The surface this antibody Fv covers on the bacterial nickel-type superoxide dismutase maturation protease is pieced together from strands, loops and short helical stretches. An arginine, a histidine and a tyrosine flank a proline-containing turn, and the site also takes in a patch of prolines and aromatic rings and an acidic loop.

Target sequence: MLKVTGESLSPLFMQGDYILVIKIPYFLRRLKPGDVVVFRHPAYGVMIKRLERFSEDGEELFVLGSHPESNDSRSFGPVPHHWVTGKVILRISR

Starting Fv: VH: QVQLQESGPGLVKPSQTLSLTCSFSGFSLSTSGNGVGWIRQPSGKGLEWLAHILFDDKKSYNPSLKSRLTISKDTSKNQVSLKITSVTAADTAVYFCARINVRNMAFESWGQGTLVTVSS VL: DIQMTQSTSSLSASVGDRVTITCRASQSINGYLNWYQQKPGKAVKLLIYWGKRLASGVPSRFSGSGSGTDYTLTISSLQQEDFATYFCQQAFDQPWTFGQGTKLEIK

Predicted structure:
Amino acid sequence: MLKVTGESLSPLFMQGDYILVIKIPYFLRRLKPGDVVVFRHPAYGVMIKRLERFSEDGEELFVLGSHPESNDSRSFGPVPHHWVTGKVILRISR
Amino acid sequence: QVQLQESGPGLVKPSQTLSLTCSFSGFSLSTSGNGVGWIRQPSGKGLEWLAHILFDDKKSYNPSLKSRLTISKDTSKNQVSLKITSVTAADTAVYFCARINVRNMAFESWGQGTLVTVSS
Amino acid sequence: DIQMTQSTSSLSASVGDRVTITCRASQSINGYLNWYQQKPGKAVKLLIYWGKRLASGVPSRFSGSGSGTDYTLTISSLQQEDFATYFCQQAFDQPWTFGQGTKLEIK
Repeated sequence: MLKVTGESLSPLFMQGDYILVIKIPYFLRRLKPGDVVVFRHPAYGVMIKRLERFSEDGEELFVLGSHPESNDSRSFGPVPHHWVTGKVILRISR
Repeated sequence: QVQLQESGPGLVKPSQTLSLTCSFSGFSLSTSGNGVGWIRQPSGKGLEWLAHILFDDKKSYNPSLKSRLTISKDTSKNQVSLKITSVTAADTAVYFCARINVRNMAFESWGQGTLVTVSS
Repeated sequence: DIQMTQSTSSLSASVGDRVTITCRASQSINGYLNWYQQKPGKAVKLLIYWGKRLASGVPSRFSGSGSGTDYTLTISSLQQEDFATYFCQQAFDQPWTFGQGTKLEIK
């Protein structure tokens, strides 16, 4: 199970992967489609998903996992921007 | 239109098991993004969340009652059941079921509630 | 457990008044906050989710605001049908918990 830490840039070691998460408000205010975001879902806990698009007012994010079967906005709908706690800035994987 | 209705025994004796059924229409627990939760309200008091079950069969229980609670669903009948074992007078309340939207974990549509009294 | 406190248990107001109802969480809940309306003999109704979003079919005179630990529900011009009990509920961490309720009564 992937654990994301809560306060600053926090590399997580995973088998074959490293993830650096930036929590600085400047970057969280400047999210764009394609960014990988960290947020906390009330039902599913901390999640890491790719931002596909914003709602028209910019307040909601439609987020997707890497697989068609991923638990993401296709099942639970868009998430509010203020739930985002981090942005992944570096991933070292194959 | 979403509708939910609770059914229960009305009167239950102490130490027995309370069984509640939520029958609903206008949504399905086989459809992504749905859940059903149980909330109770003792007379003149606040609301207490008991348990919920989601479309993907994820179950959650209030830790204060966890050992006494069992939630289950029958998706084909559009029903969710809650059992509470070893009841006492403290379990006397109006019991509500409600549709959960997983998007916000809000109780979006509620039943009218059913009163359960635990008395000798 | 996150405790939700509605410090005012009862509030008297007249039709046309602007009313605010407050809710405080025992820790930051980051906008994971819902508001409900309860009337005797009627199903409980969701008013606000995510601290500020209006639920479907809810009149625009209702609004929510707040952040962190402090949240408010505002009714901009009170109508006769708005006399009810109002509950906040946090959806940040289980167990999901509700405020004690604020009963809004006719003055």

Binder residues are marked HC (heavy chain) or LC (light chain), and numbering runs sequentially along each chain, without an antibody numbering scheme. All structures and effects on binding here are computed predictions, not measurements. Each variant is made from the current lead and compared with it, beginning with the starting Fv.

## Variant 1: LC Arg53

With methionine in place of LC Arg53, predicted binding drops sharply. In CDR-L2, the arginine forms salt bridges with Asp57 and Glu60 in the target's acidic loop, whereas the methionine variant cannot be placed reliably on the target. Methionine is long and flexible but uncharged, so the lost charge pairing is the likely cause.

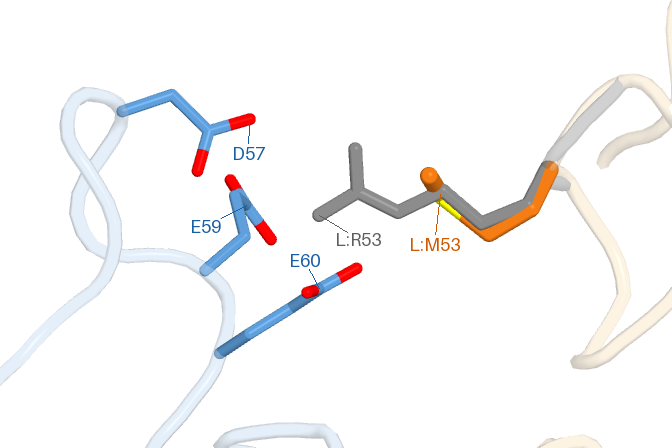
Methionine (orange) in place of LC Arg53 (gray) is overlaid on the earlier design's pose, with target Asp57, Glu59 and Glu60 in blue. Each close-up shows one of several predicted models, with close polar atoms joined by dashes; some don't hold up in repeat predictions, and the text doesn't count them.

## Variant 2: LC Trp50

When isoleucine is introduced in place of LC Trp50, the modelled complex is far weaker. This CDR-L2 tryptophan lies against target Glu60, Pro80 and Trp83, and with isoleucine no dependable binding arrangement emerges. A short, branched side chain is still hydrophobic, but probably cannot replace a broad ring face against proline and tryptophan.

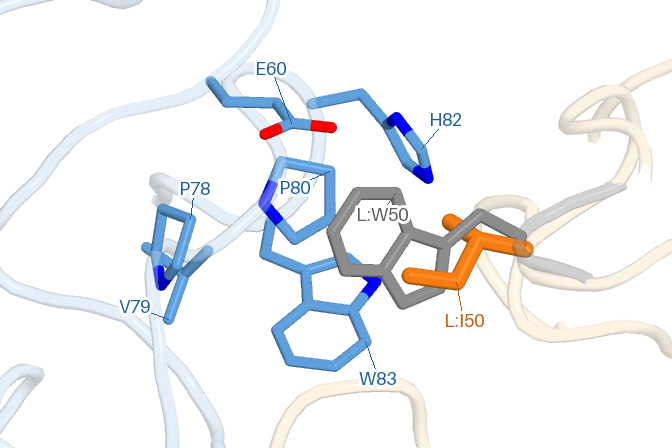
Isoleucine in place of LC Trp50 is overlaid on the earlier pose, near target Glu60, Pro80 and Trp83.

## Variant 3: HC Val102

The form with isoleucine in place of HC Val102 is predicted to perform on a par with the current lead. Both CDR-H3 residues hydrogen-bond through their backbone to target His41 and rest against target Tyr44. Isoleucine also reaches target Phe76, but the backbone bond between HC Gly33 and target Ser75 disappears. Gain and loss may cancel, and valine stays.

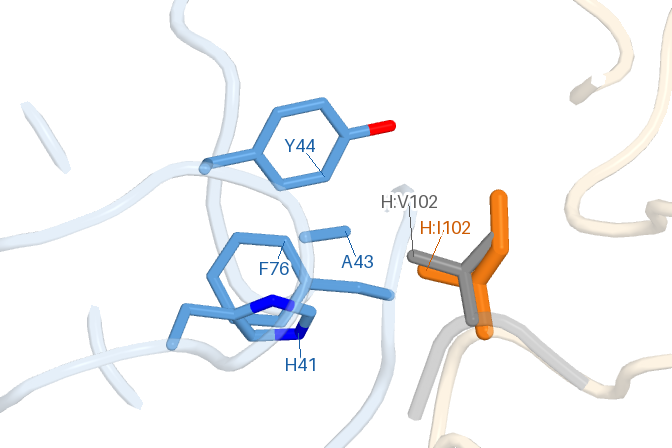
Isoleucine in place of HC Val102 is shown with target His41, Ala43, Tyr44 and Phe76.

## Variant 4: HC Lys58

Glycine in place of HC Lys58 seems to hurt predicted binding badly. The lysine, in CDR-H2, leans on target Tyr44, and without it the Fv's position on the target becomes uncertain. Lysine's long carbon chain can cover an aromatic ring. Glycine removes that cover and may also loosen the backbone.

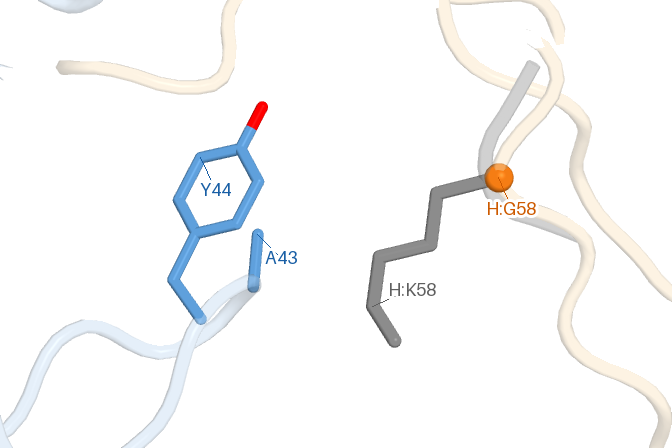
Glycine in place of HC Lys58 is overlaid on the earlier pose, beside target Ala43 and Tyr44.

## Variant 5: LC Trp96

The variant with tyrosine in place of LC Trp96 is expected to gain affinity. Where the CDR-L3 tryptophan sits against target Pro42, tyrosine hydrogen-bonds to that proline's backbone, and LC Tyr32 gains packing against target Arg40. Either the new bond or the fit of a smaller ring could be responsible. This variant becomes the current lead.

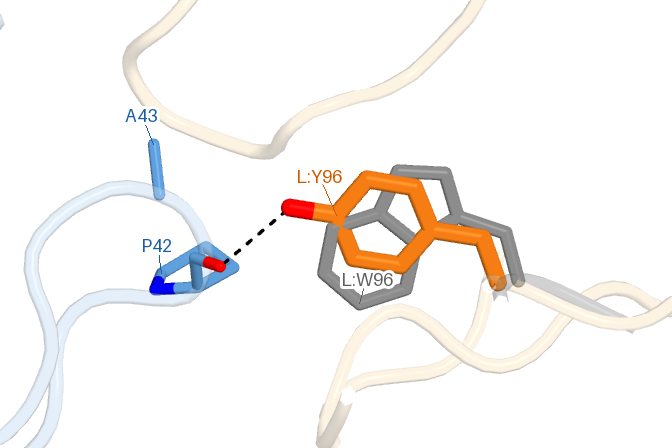
Tyrosine in place of LC Trp96 is shown with target Pro42 and Ala43.

## Variant 6: LC Asp93

With tyrosine in place of LC Asp93, computed binding stays about where it is. A salt bridge from CDR-L3 to target Arg40 gives way to packing against the same residue. Arginine's flat, charged end suits aromatic rings as well as carboxylates, so the trade is plausibly even. The aspartate is retained.

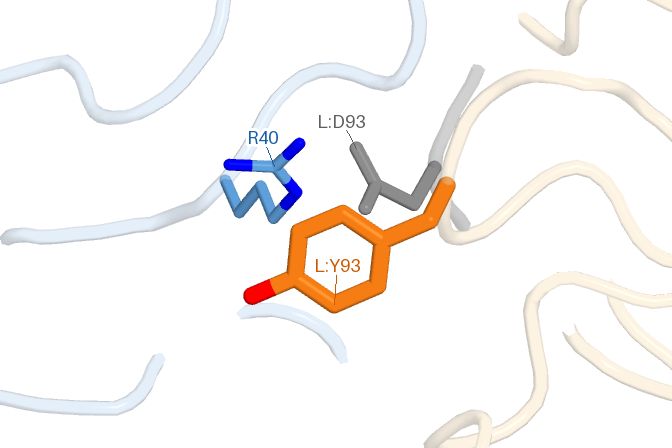
Tyrosine in place of LC Asp93 is shown beside target Arg40.

## Variant 7: HC Asn104

When tyrosine goes in place of HC Asn104, the predicted complex is about as tight as before. The CDR-H3 asparagine only grazes target Pro42 and Trp83, and tyrosine finds no consistent contact.

Its neighbours change more. New packing joins HC Met105 to target His41, LC Trp50 to target His82, and LC Tyr96 to target Pro42. Meanwhile HC Val102 lets go of target His41 and Tyr44, and LC Arg53 loses its salt bridge to target Glu60. These shifts appear to balance, and the mutation is not kept.

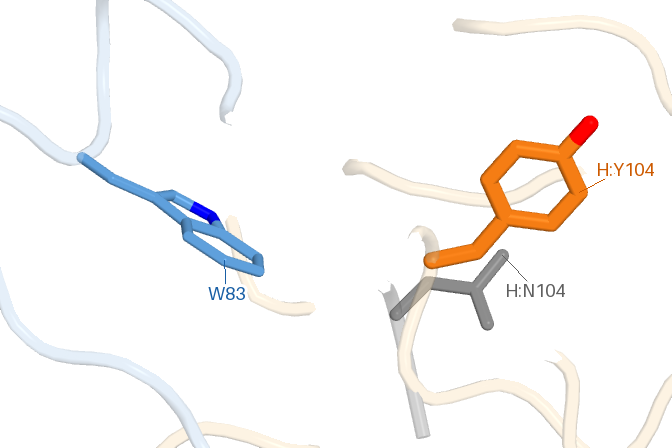
Tyrosine in place of HC Asn104 is shown with target Trp83.

## Variant 8: LC Phe92

The form with tryptophan in place of LC Phe92 is predicted to perform worse than the current lead. Either CDR-L3 residue lies against target Arg40 and hydrogen-bonds to it through the binder's backbone, so the contacts do not explain the decline.

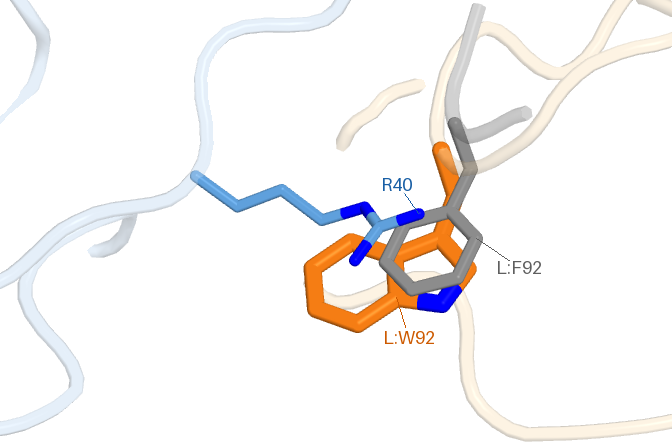
Tryptophan in place of LC Phe92 is shown beside target Arg40.

## Variant 9: HC Gly33

Asparagine in place of HC Gly33 appears to hurt modelled binding. The main-chain hydrogen bond between this CDR-H1 position and target Ser75 survives, and the new side chain even reaches target Phe76. The added contact gives no reason for a loss, though the loop may prefer a shape that glycine adopts more easily.

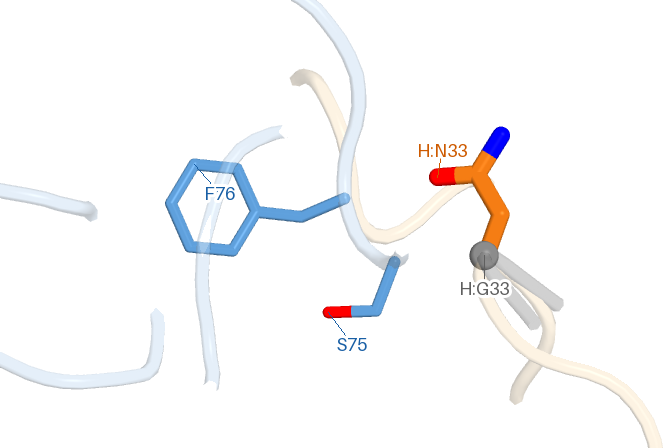
Asparagine in place of HC Gly33 is shown with target Ser75 and Phe76.

## Variant 10: LC Tyr32

The variant with lysine in place of LC Tyr32 is expected to lose much of its affinity. From CDR-L1, the tyrosine hydrogen-bonds to the backbone of target Arg40 and nestles against target Arg40, Pro42 and Trp83, linking two stretches of the site. With lysine there is no trustworthy model of the complex. Losing the ring probably breaks that link, and a positive charge near the target's arginine may add repulsion.

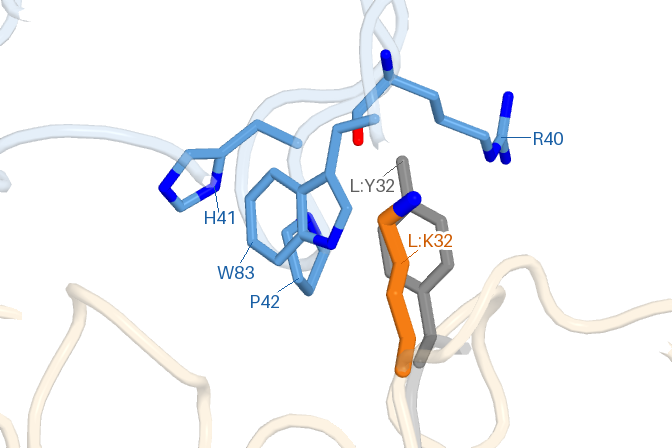
Lysine in place of LC Tyr32 is shown with target Arg40, His41, Pro42 and Trp83.

## Variant 11: LC Trp50

With tyrosine in place of LC Trp50, predicted binding goes down. Tyrosine keeps the contacts with target Pro80 and Trp83 but not with Glu60, and LC Tyr32 no longer packs against target Arg40. A single six-membered ring seems to do only part of the larger indole's job.

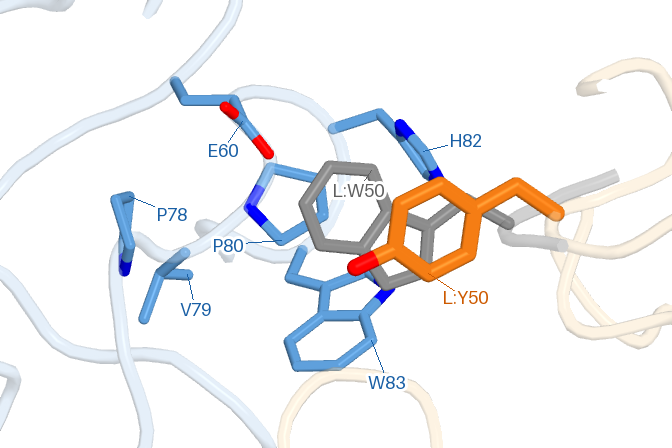
Tyrosine in place of LC Trp50 is shown near target Glu60, Pro80 and Trp83.

## Variant 12: HC Phe55

When valine is introduced in place of HC Phe55, the computed complex is weaker. The CDR-H2 phenylalanine touches target Ser75, while valine makes no lasting contact, and neighbouring HC Asp56 loses its hydrogen bond to target Tyr44. The ring may help position the loop as well as reach the target.

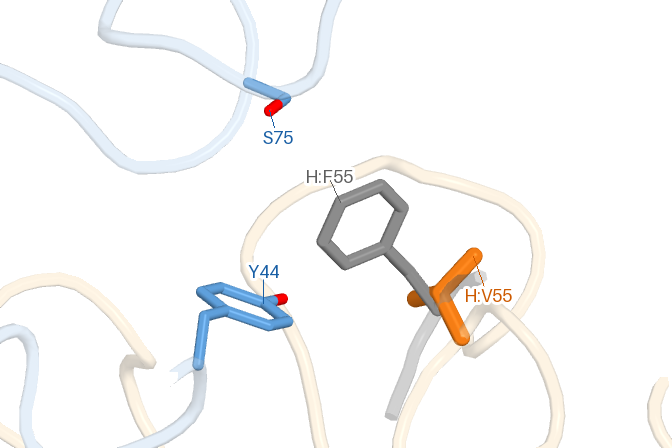
Valine in place of HC Phe55 is shown with target Tyr44 and Ser75.

## Variant 13: HC Asn104

The form with aspartate in place of HC Asn104 is predicted to outperform the current lead. Like asparagine, aspartate only brushes target Pro42 and Trp83, so its own contacts do not explain the gain. Elsewhere, LC Trp50 now extends to target Pro78. Adding a charge without adding bulk may settle the surrounding loops. The mutation joins LC Tyr96 in the current lead.

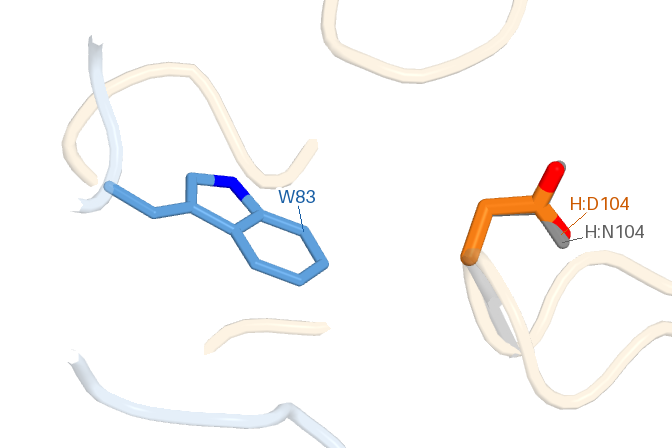
Aspartate in place of HC Asn104 is shown with target Trp83.

## Variant 14: LC Trp50

Histidine in place of LC Trp50 seems to do severe harm to predicted binding. It keeps tryptophan's contacts with target Pro80 and Trp83 but gives up target Glu60 and Pro78. A new backbone hydrogen bond from LC Asn30 to target His82 and a salt bridge from LC Arg53 to target Glu59 do not compensate. Histidine touches the same residues as tyrosine does here, so its larger penalty may reflect a smaller, more polar ring.

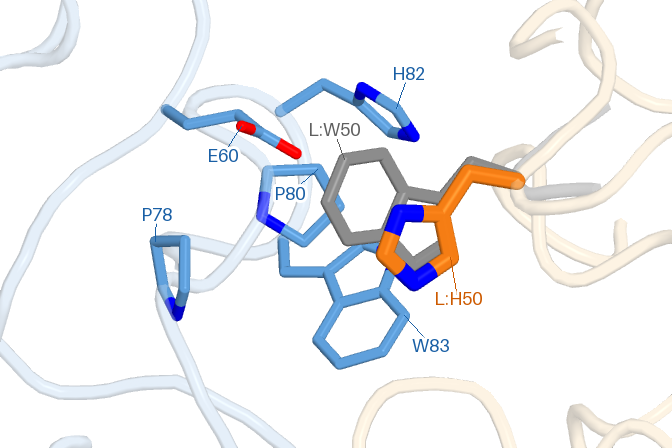
Histidine in place of LC Trp50 is shown with target Glu60, Pro78, Pro80, His82 and Trp83.

## Variant 15: HC Met105

The variant with proline in place of HC Met105 is expected to suffer a large loss of affinity. The methionine covers Pro42 and Ala43 in the target's turn, while the proline variant has no well-defined placement. Proline lacks methionine's reach and restricts the backbone, so it could both remove packing and distort CDR-H3.

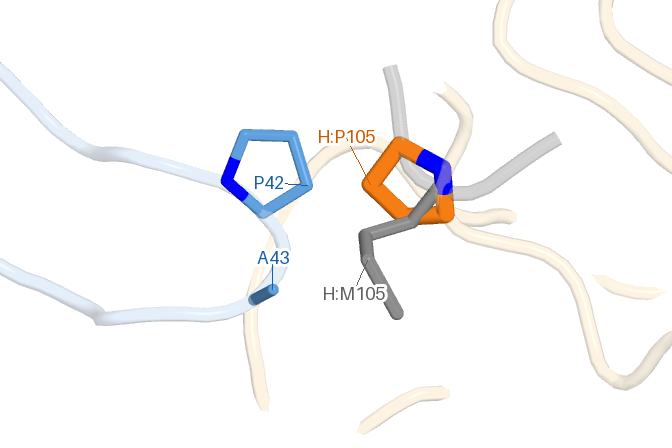
Proline in place of HC Met105 is shown with target Pro42 and Ala43.

## Variant 16: LC Ala91

With asparagine in place of LC Ala91, computed binding goes up. The CDR-L3 alanine scarcely reaches target Pro42, whereas asparagine packs against it. HC Met105 also gains contact with target His41, although HC Phe55 comes away from target Ser75. The longer side chain probably fills spare room beside the turn. It is carried forward with LC Tyr96 and HC Asp104.

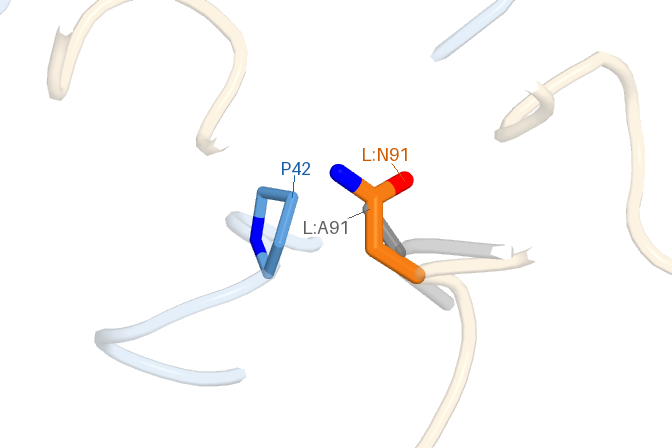
Asparagine in place of LC Ala91 is shown beside target Pro42.

## Variant 17: LC Tyr96

When phenylalanine is introduced in place of LC Tyr96, the modelled complex is essentially no different in strength. Removing the hydroxyl exchanges the hydrogen bond to the backbone of target Pro42 for packing against that residue. This suggests that tyrosine's advantage over tryptophan owes more to ring size than to the bond. The current lead keeps tyrosine.

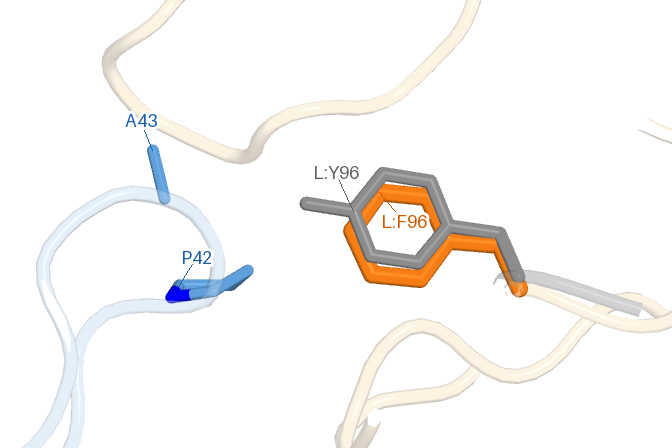
Phenylalanine in place of LC Tyr96 is shown with target Pro42 and Ala43.

## The resulting design

The best design overall is variant 16, which is predicted to bind far better than the starting Fv and has a confidently modelled interface. It carries tyrosine in place of LC Trp96, aspartate in place of HC Asn104 and asparagine in place of LC Ala91.

Final Fv: VH: QVQLQESGPGLVKPSQTLSLTCSFSGFSLSTSGNGVGWIRQPSGKGLEWLAHILFDDKKSYNPSLKSRLTISKDTSKNQVSLKITSVTAADTAVYFCARINVRDMAFESWGQGTLVTVSS VL: DIQMTQSTSSLSASVGDRVTITCRASQSINGYLNWYQQKPGKAVKLLIYWGKRLASGVPSRFSGSGSGTDYTLTISSLQQEDFATYFCQQNFDQPYTFGQGTKLEIK

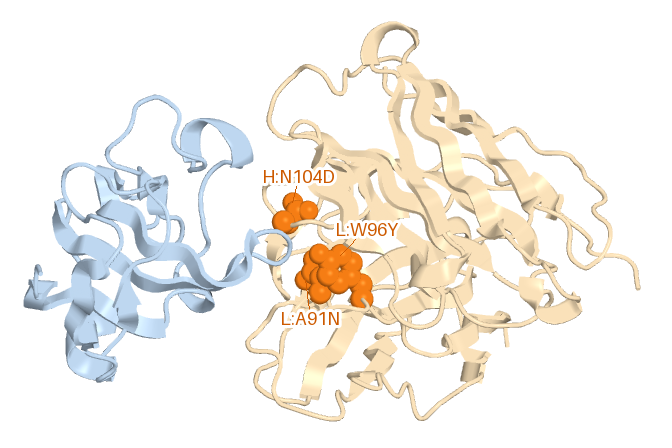
The whole final complex is shown with the target in pale blue, the binder in pale orange and the side chains that differ from the start as orange spheres.

## What this target wants from a binder

The predictions favor close, well-sized packing around the target's Pro42 turn: tyrosine or phenylalanine over tryptophan at LC 96, asparagine over alanine at LC 91, and methionine over proline at HC 105. They also favor two aromatic anchors, LC Tyr32 spanning target Arg40, Pro42 and Trp83, and LC Trp50 spread across target Glu60, Pro78, Pro80 and Trp83. The acidic loop appears to want the positive charge of LC Arg53, and target Tyr44 the long side chain of HC Lys58. Aspartate is preferred at HC 104 despite little direct contact, while HC 102 tolerates isoleucine and LC 93 tolerates tyrosine.

The largest predicted losses come from stripping anchors of their charge, ring surface or reach, and even tyrosine falls short at LC 50. Valine at HC 55, asparagine at HC 33 and tryptophan at LC 92 are also best avoided. The last two show that keeping or adding contacts does not by itself preserve predicted affinity.